Replacements in a minibinder against a Bacteroidota SGNH esterase

The target was an SGNH hydrolase-type esterase domain-containing protein from Bacteroidota.

Target sequence: MLVRFREDVINLKPKAVVILAGTNDIAENTGSYDPDFTFGNITSMVKLAQANNIKVVLASVLPASAFRWRTSVQDVPNKIMQLNERLKNYAREQKLVYLDYHSALKNDQNGLSEDMAPDGVHPTPAAYKIMASLAQEALRKVLK

Starting binder sequence: MKRVRFQVLDDDGDPETELAFEVDDGVHVVFVTEDFVLVVRDESVELRLPNGKRRVYPFDEDGDLDITVLRAEALQ

This is the structural model for those sequences.
Amino acid sequence: MLVRFREDVINLKPKAVVILAGTNDIAENTGSYDPDFTFGNITSMVKLAQANNIKVVLASVLPASAFRWRTSVQDVPNKIMQLNERLKNYAREQKLVYLDYHSALKNDQNGLSEDMAPDGVHPTPAAYKIMASLAQEALRKVLK
Amino acid sequence: MKRVRFQVLDDDGDPETELAFEVDDGVHVVFVTEDFVLVVRDESVELRLPNGKRRVYPFDEDGDLDITVLRAEALQ
């Protein structure tokens, strides 16, 4: 992800970049989860985009109750919530637009809402509409 | 208005990643996710895969696009 950020974002010179990251790290797809390392990588991408005059939307990690491909990872809802609180605070402090998919899609246990995905896997058309509207609103804010 | 639905499916055909967004016409934006990059342009989305491959998907007449990727194919 971070390795290709220059080629995939900086060199393309978009008006804006939306950064949605952290799921692979929490799921331990690339090694043991280190919250400080993950947060540092995300903030490094933000800083690099800003230094190159690219507007940034920072997105929350989507809610999940568990990762079906890596069931050994425990406490998934809380790990996601803790990273998202750091990302939200960072966005507030740096005056970034925050795209908060997590708050919109979560249930009371901080997993994916049953209303948004009744089978726990496939979002409803209503859930997709909510996600699409949130992204549009965030992009309009950052682009004025 | 451009509307995109993006899914990554695991080996069982179940979604690992779900993303949906709408973008106004004329906006050049990049969505950077875990392993996937979506380059949104006026007429198409370029998907950049973790294996270095790139695919271009045109929007339909209504500005809609559904992209589905198999995790195994993306690693190949």
């Amino acid at each position: 992800m971070l390795v290709r950020f220059r080629e995939d974002v900086i060199n393309l010179k978009p008006k804006a970049v939306v950064i949605l990251a952290g799921t692979n790290d929490i799921a331990e797809n690339t090694g043991s989860y280190d919250p400080d390392f993950t947060f540092g990588n995300i903030t490094s991408m933000v800083k690099l985009a800003q230094a190159n005059n690219i507007k940034v939307v920072l997105a929350s990690v989507l809610p999940a109750s568990a990762f079906r491909w890596r069931t050994s990872v425990q406490d998934v809802p809380n790990k996601i919530m803790q990273l998202n609180e750091r990302l939200k605070n960072y966005a507030r402090e740096q005056k970034l637009v925050y795209l908060d998919y997590h708050s919109a899609l979560k249930n009371d246990q901080n997993g994916l809402s049953e209303d948004m995905a009744p089978d726990g896997v496939h979002p409803t058309p209503a859930a997709y509409k909510i996600m699409a509207s949130l992204a549009q609103e965030a992009l309009r804010k950052v682009l004025k | 208005m451009k509307r995109v639905r993006f899914q990554v499916l695991d080996d069982d055909g179940d979604p690992e990643t779900e993303l949906a967004f709408e973008v106004d016409d004329g906006v050049h934006v990049v969505f950077v996710t875990e392993d996937f990059v979506l380059v949104v342009r006026d007429e198409s989305v370029e998907l950049r895969l973790p294996n270095g491959k790139r695919r271009v998907y045109p929007f339909d007449e209504d500005g809609d696009l559904d992209i589905t990727v198999l995790r195994a194919e993306a690693l190949q």

All structures and outcomes here reflect a computational prediction of the interface, and none was measured at the bench.

The first mutant combined F21H and E34I. In the starting binder, F21 on the second strand only grazed the target, while E34, in a loop, hydrogen-bonded to the backbone of target G22, T23 and N24. Predicted affinity decreased sharply, and the mutant could not be placed reliably. An isoleucine side chain cannot accept hydrogen bonds, which probably mattered, although F21H may have contributed.

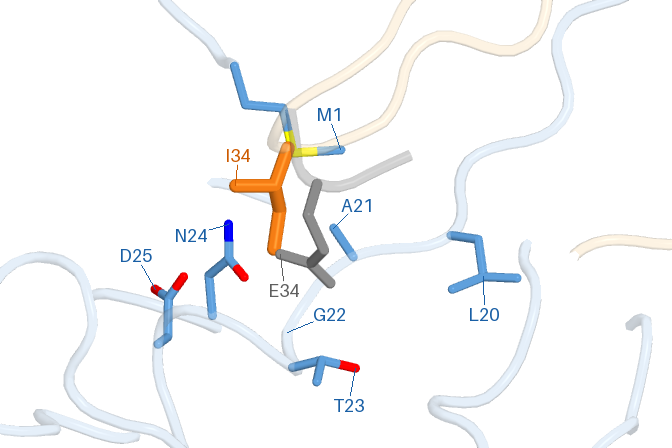
E34I laid onto the earlier pose, with the old side chain gray, the new one orange and target residues, including G22, T23 and N24, blue. The close-ups each come from a single predicted structure, whose polar contacts are dashed; the text follows the consensus of the predictions, so the two can differ.

D24Q, V29W and E34W altered loops of the starting design, where D24 formed a salt bridge with target R140, V29 rested against target A16, and E34 held the target backbone. The modelled interface deteriorated severely, leaving no trustworthy pose. Lost carboxylates and the bulk of two tryptophans were both plausible causes.

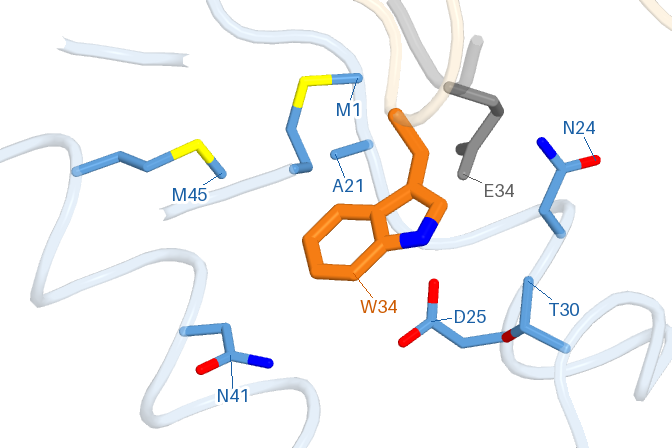
E34W beside target A21, N24 and D25.

Next came D14N, at a loop residue that paired with target R68, and E22D, at a second-strand residue lying against target A132. Predicted affinity increased, making this the best design so far. N14 gave up the salt bridge, while D22 touched target Q136 as well as A132. Binder A20 gained a backbone hydrogen bond to target A132, and binder V23 and V29 reached target L139. The shorter acid may have let the strand settle against that helix, though neither replacement was tested alone.

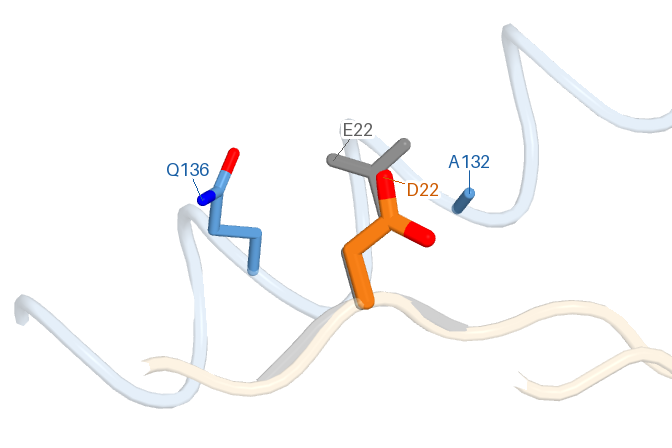
E22D with target A132 and Q136.

On that background, D22L and D24N removed the acid next to target A132 and Q136 and the one paired with target R140. There was a large decrease in predicted affinity. L22 kept the same neighbours, but N24 lost the salt bridge, and binder V23 slipped off target L139. Losing both negative charges near an arginine may have been costly, but the blame could not be apportioned.

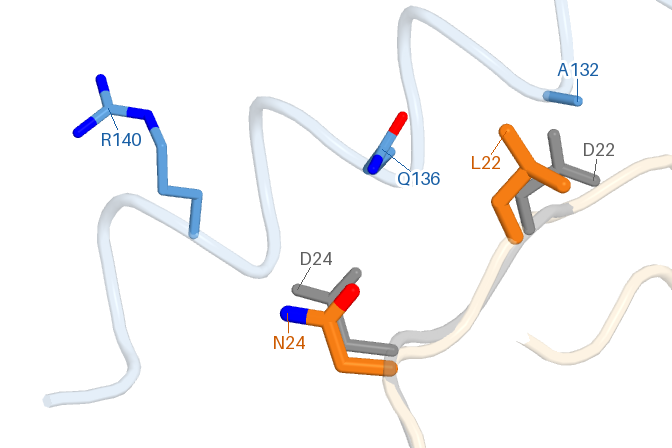
D22L and D24N with target A132, Q136 and R140.

Another mutant paired H28N with V32I. Loop residue H28 leaned on target P14 and bonded through its backbone to target K15. V32, on the third strand, touched target M1 and made backbone hydrogen bonds with target V18 and L20. Predicted affinity was essentially unchanged, and the pair was not kept. I32 reached further, to target F5, V9 and I19, while N28 lost the proline contact. The effects may have cancelled, or both may have been small.

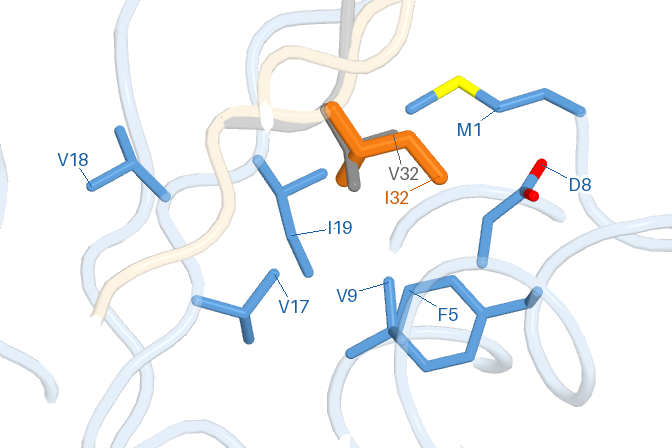
V32I among target M1, F5, V9 and I19.

H28N was then combined with R5K and V37S. R5, on the first strand, lay against target Y128, and V37, on the fourth, against target D8. The modelled interface neither improved nor deteriorated, so the best design so far stood. K5 preserved the tyrosine contact, N28 kept its backbone bond, and S37 hydrogen-bonded to target R4 and D8. Each new residue apparently did enough of its predecessor's job.

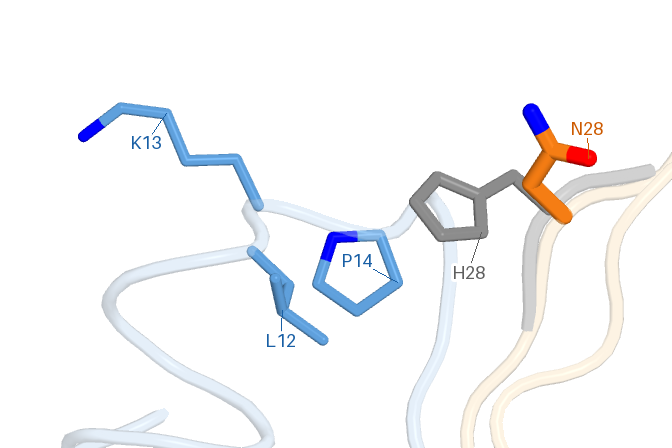
H28N near target L12, K13 and P14.

N14I and L49I changed a loop residue that brushed target H122 and a fifth-strand residue whose backbone bonded to target R4. Predicted affinity held level, and neither was retained. I14 lay against target R68, which also formed a salt bridge with binder D12, while I49 lost the bond to R4. These modest gains and losses may have balanced.

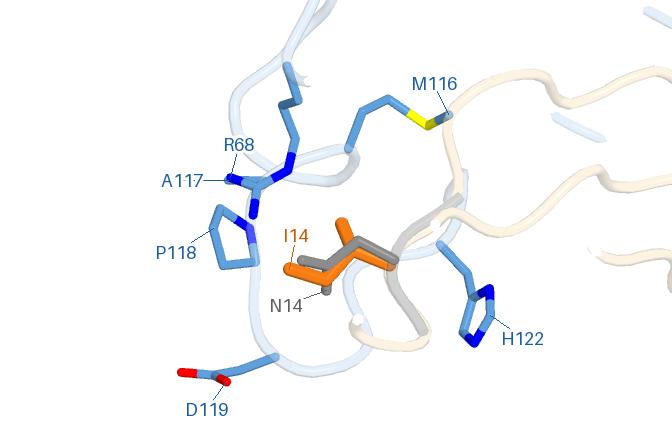
N14I with target R68 and H122.

In the mutant carrying L19A and P50L, the residues replaced were a second-strand leucine in contact with target L20 and a loop proline just within reach of target R4. The modelled interface deteriorated. L50 gained a backbone bond to R4, but A19 no longer reached the target leucine, and binder A20 lost its backbone bond to target A132. The second strand may have loosened, though the contacts did not show which replacement was responsible.

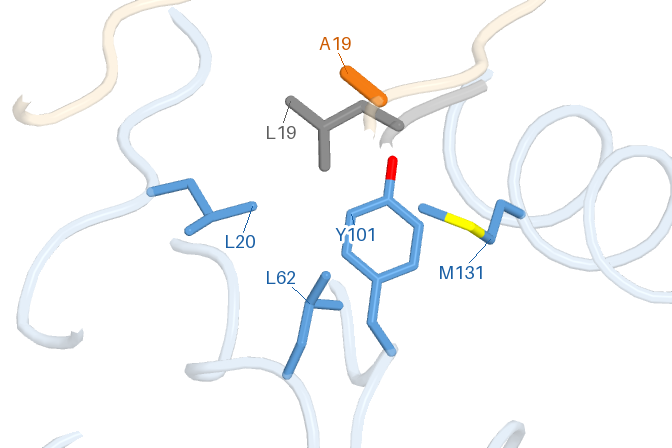
L19A with target L20, L62, Y101 and M131.

E18L, F21M, H28L and D35V went in together. On the second strand, E18 touched target P123 and hydrogen-bonded to target Y128, and F21 made only glancing contacts. In the loops, H28 touched target P14 and D35 bonded to target N24. Predicted affinity decreased. L18 found a hydrophobic patch of target L112, P123 and M131, and M21 and L28 behaved much like their predecessors, but the hydrogen bonds from positions 18 and 35 were gone. The added packing perhaps failed to repay those losses.

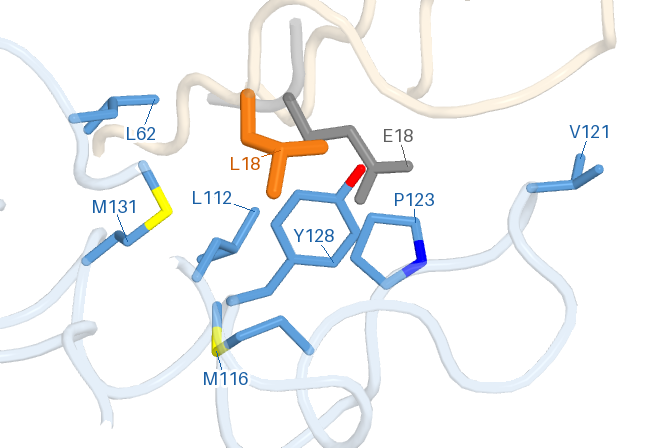
E18L with target L112, P123, Y128 and M131.

M1Q, A20L, V32A and E34R followed. Binder M1 touched target Q136, and A20 sat against target Y128, with backbone bonds to target Y101 and A132. V32 touched target M1, and E34 held the backbone of target G22 to N24. The result was a steep decrease in predicted affinity. R34 traded those bonds for a salt bridge with target D25 and a hydrogen bond to target T30. Q1 bonded to Q136, but L20 lost its backbone bonds and A32 its side-chain contact. Amid these changes, pairing with D25 seemed a poor substitute for gripping the backbone.

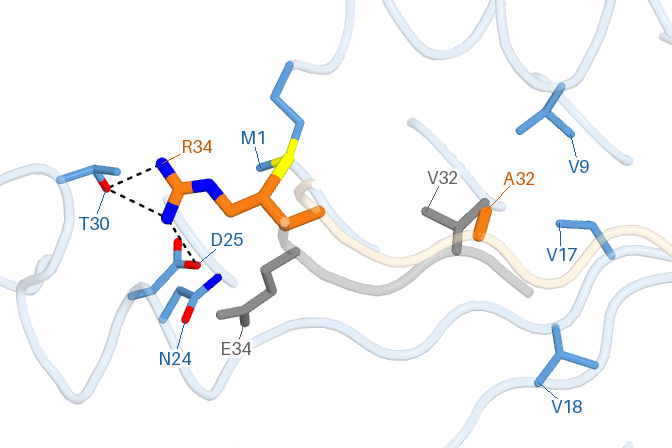
E34R and V32A with target M1, V18, D25 and T30.

L19Q and E34D made the leucine beside target L20 polar and shortened the acid that held the target backbone. The modelled interface was about as good as before, and the mutant was not carried forward. Q19 made only faint contacts, whereas D34 kept the hydrogen bonds to target G22, T23 and N24. This suggested that the carboxylate mattered more than side-chain length, even with target D25 close by.

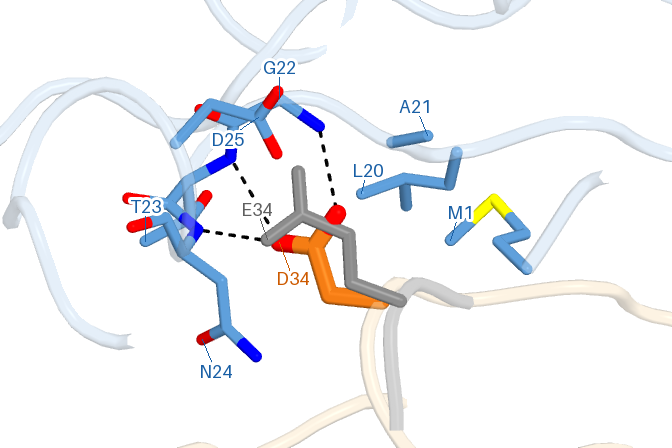
E34D with target G22, T23, N24 and D25.

Q7E and E18F were tried alongside V32I. First-strand Q7 scarcely reached target Y128, E18 touched target P123 and bonded to Y128, and the V32 side chain met target M1. The modelled interface improved, and all three replacements entered the best design so far. Binder E7 now supplied the hydrogen bond to Y128, F18 spread across target L62, L112, P123, Y128 and M131, and I32 again reached target F5, V9 and I19. Covering hydrophobic surface while keeping a polar partner for the tyrosine was a likely benefit of the combination.

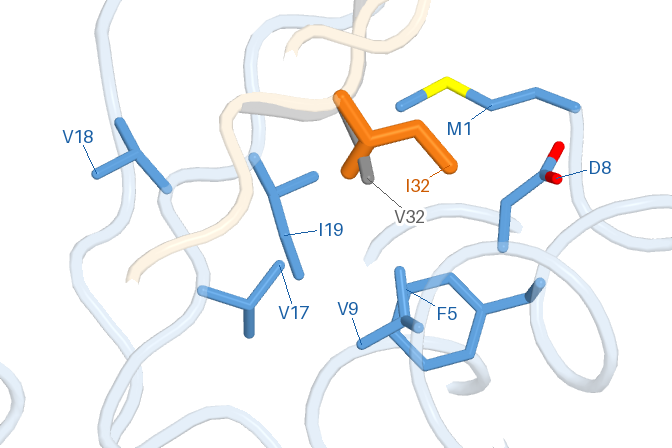
V32I with target F5, V9, V18 and I19.

From there, a mutant introduced N14P, F31R, E34R and V39M. N14 touched target V121, third-strand F31 lay on target V18 and L139, E34 made its usual bonds, and fourth-strand V39 touched target L12. Predicted affinity decreased drastically, with no dependable pose to inspect. Placing a charge against hydrophobic residues and removing the acid at 34 were the likeliest causes.

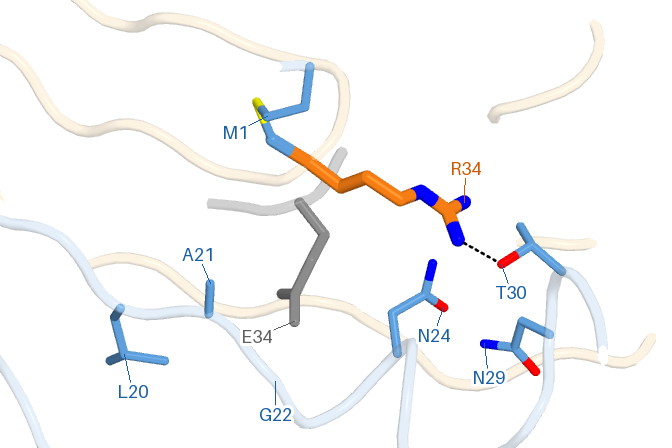
E34R near target A21, G22 and N24.

A20Y, D24E, H28I and F36Y made up the next set. A20 fitted closely against target Y128 and A132, D24 paired with target R140, H28 touched target P14, and fourth-strand F36 had no lasting contact. The modelled interface deteriorated badly. The binder shifted, Y20 lay against target K129 and A132 without its backbone bonds, E24 lost the salt bridge, and binder R5 and E7 lost contacts with Y128. I28 kept the old contacts and Y36 gained none. The tyrosine at 20 was plausibly too large for its site.

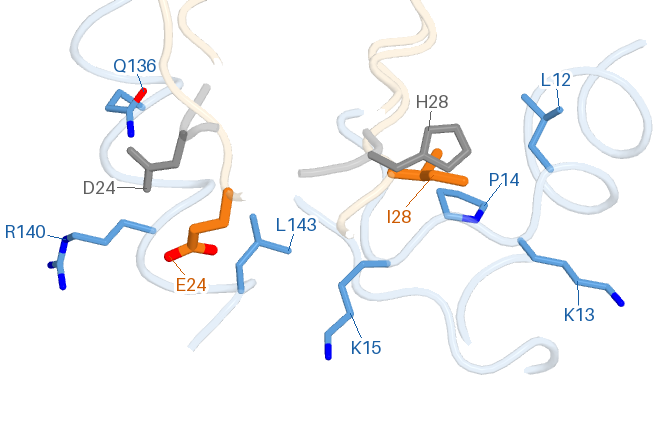
H28I and D24E with target P14, K15 and R140.

F18L, D24S and T33V changed the ring on the hydrophobic patch, the partner of target R140, and a third-strand threonine that skimmed target M1 and L20. No appreciable change in predicted affinity followed, and the best design so far was retained. L18 still touched target L62, P123 and M131, S24 lost the salt bridge, and V33 stayed peripheral. In this setting, neither the aromatic ring nor that salt bridge appeared indispensable.

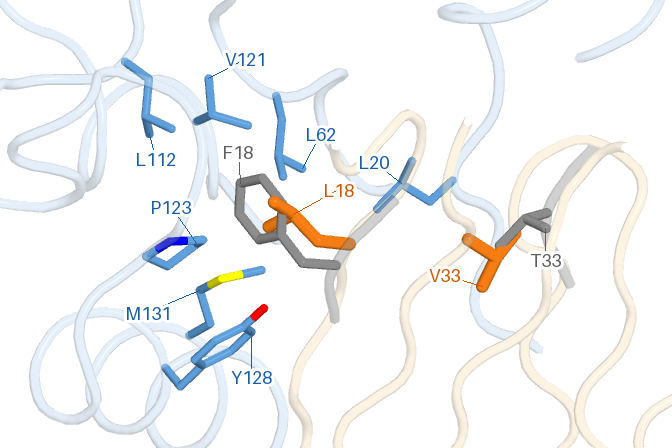
F18L and T33V with target L20, L62, P123 and M131.

A20L and F21L placed leucines side by side on the second strand, where A20 nestled against target Y128 and A132 and F21 hardly engaged the target. Predicted affinity decreased. Binder L20 kept those neighbours but lost the backbone bond to target Y101, and binder D22 lost its backbone bond to target A132. As with the other enlargements at 20, extra bulk probably hindered the strand's approach, although F21L could not be excluded.

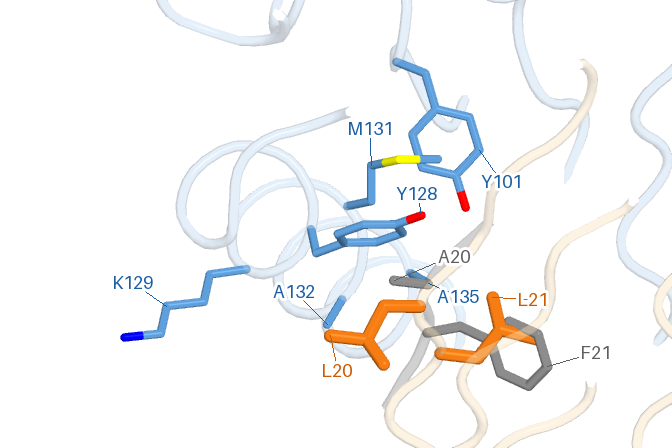
A20L and F21L with target Y101, Y128, A132 and A135.

R3E, E7A, V30I and D35P were then made together. First-strand R3 had no stable contact, binder E7 bonded to target Y128, third-strand V30 touched target P14 and paired with the target strand, and D35 bonded to target R4 and N24. The modelled interface deteriorated greatly. I30 added contacts with target V9, L12 and V17, but A7 and P35 lost their predecessors' hydrogen bonds, and binder R5 left Y128. Those losses, or strain from the proline next to binder E34, may have outweighed the extra packing.

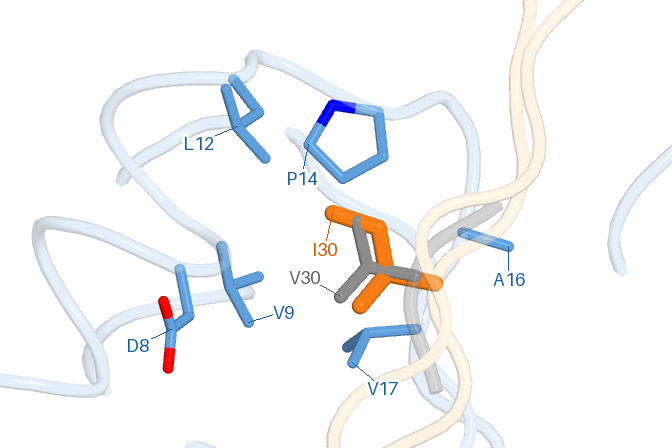
V30I with target V9, L12, P14 and V17.

Another combination was L19S, H28N, V29P and T33V. L19 and T33 touched the target only lightly at this stage, while loop residues H28 and V29 rested on target P14 and A16, respectively. Predicted affinity increased, and this became the best design so far. P29 met target L139, N28 largely withdrew, and S19 and V33 remained marginal. Binder V30 gained target V17, and binder D24 a hydrogen bond to target Q136. Proline may have set the loop favourably ahead of the third strand, but its contribution was not isolated.

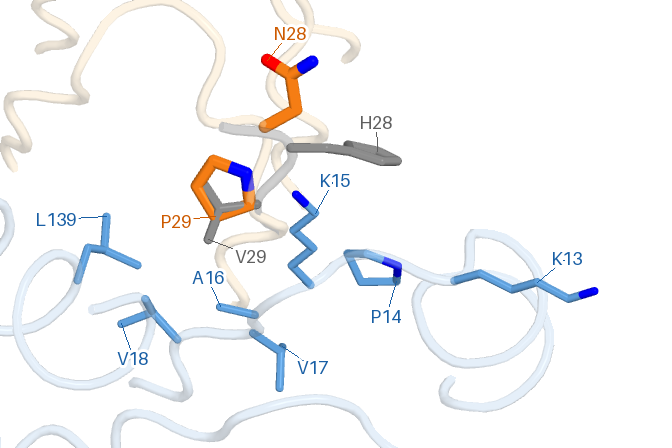
V29P and H28N with target P14, A16 and L139.

F21L, V23I, V30L and E34Y were applied to that design. Second-strand F21 and V23 just brushed the target, V30 touched target P14 and V17, and E34 bonded to target G22, T23 and N24. Predicted affinity decreased steeply, and no reliable complex emerged. The result matched the other mutants lacking an acid at 34, though the accompanying replacements may have added to it.

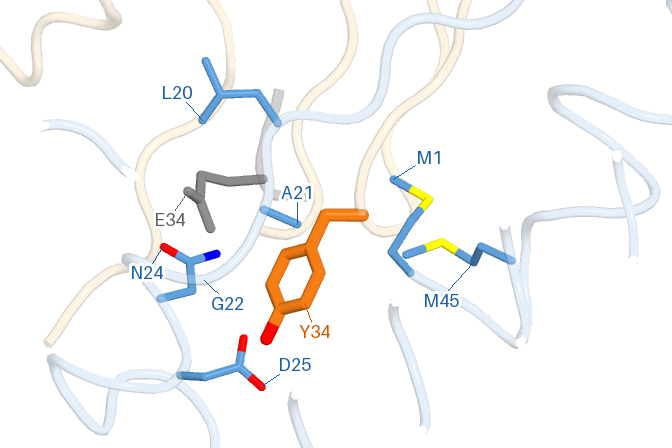
E34Y laid onto the earlier pose, with target G22, N24 and D25.

The best design overall carried Q7E, D14N, E18F, L19S, E22D, H28N, V29P, V32I and T33V. Its interface was confidently modelled, and its predicted affinity was far above that of the start.

Final binder sequence: MKRVRFEVLDDDGNPETFSAFDVDDGVNPVFIVEDFVLVVRDESVELRLPNGKRRVYPFDEDGDLDITVLRAEALQ

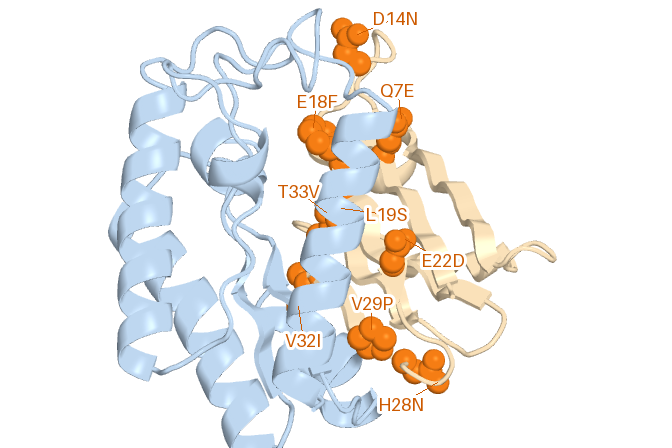
The final complex, with the target pale blue, the binder pale orange and side chains that differ from the start as orange spheres.

The predictions favoured a binder whose third strand paired with the backbone of target A16 to L20, with hydrophobic side chains at binder positions 30 to 32 and an acid at 34 to hold target G22 to N24. Glutamate or aspartate served there, whereas every mutant with a hydrophobic, aromatic or basic residue at 34 fared far worse, always in company with other replacements. On the binder's second strand, the preference was for a small alanine at 20, aspartate at 22, and phenylalanine or leucine at 18, with binder E7 providing a hydrogen bond to target Y128. Proline suited position 29 in the combination tested, and positions 14, 19 and 28 accepted varied side chains. The changes to avoid were loss of the acid at 34 and bulk at 20, and, less certainly, a charge at 31 or a nonpolar residue at 22 or 35.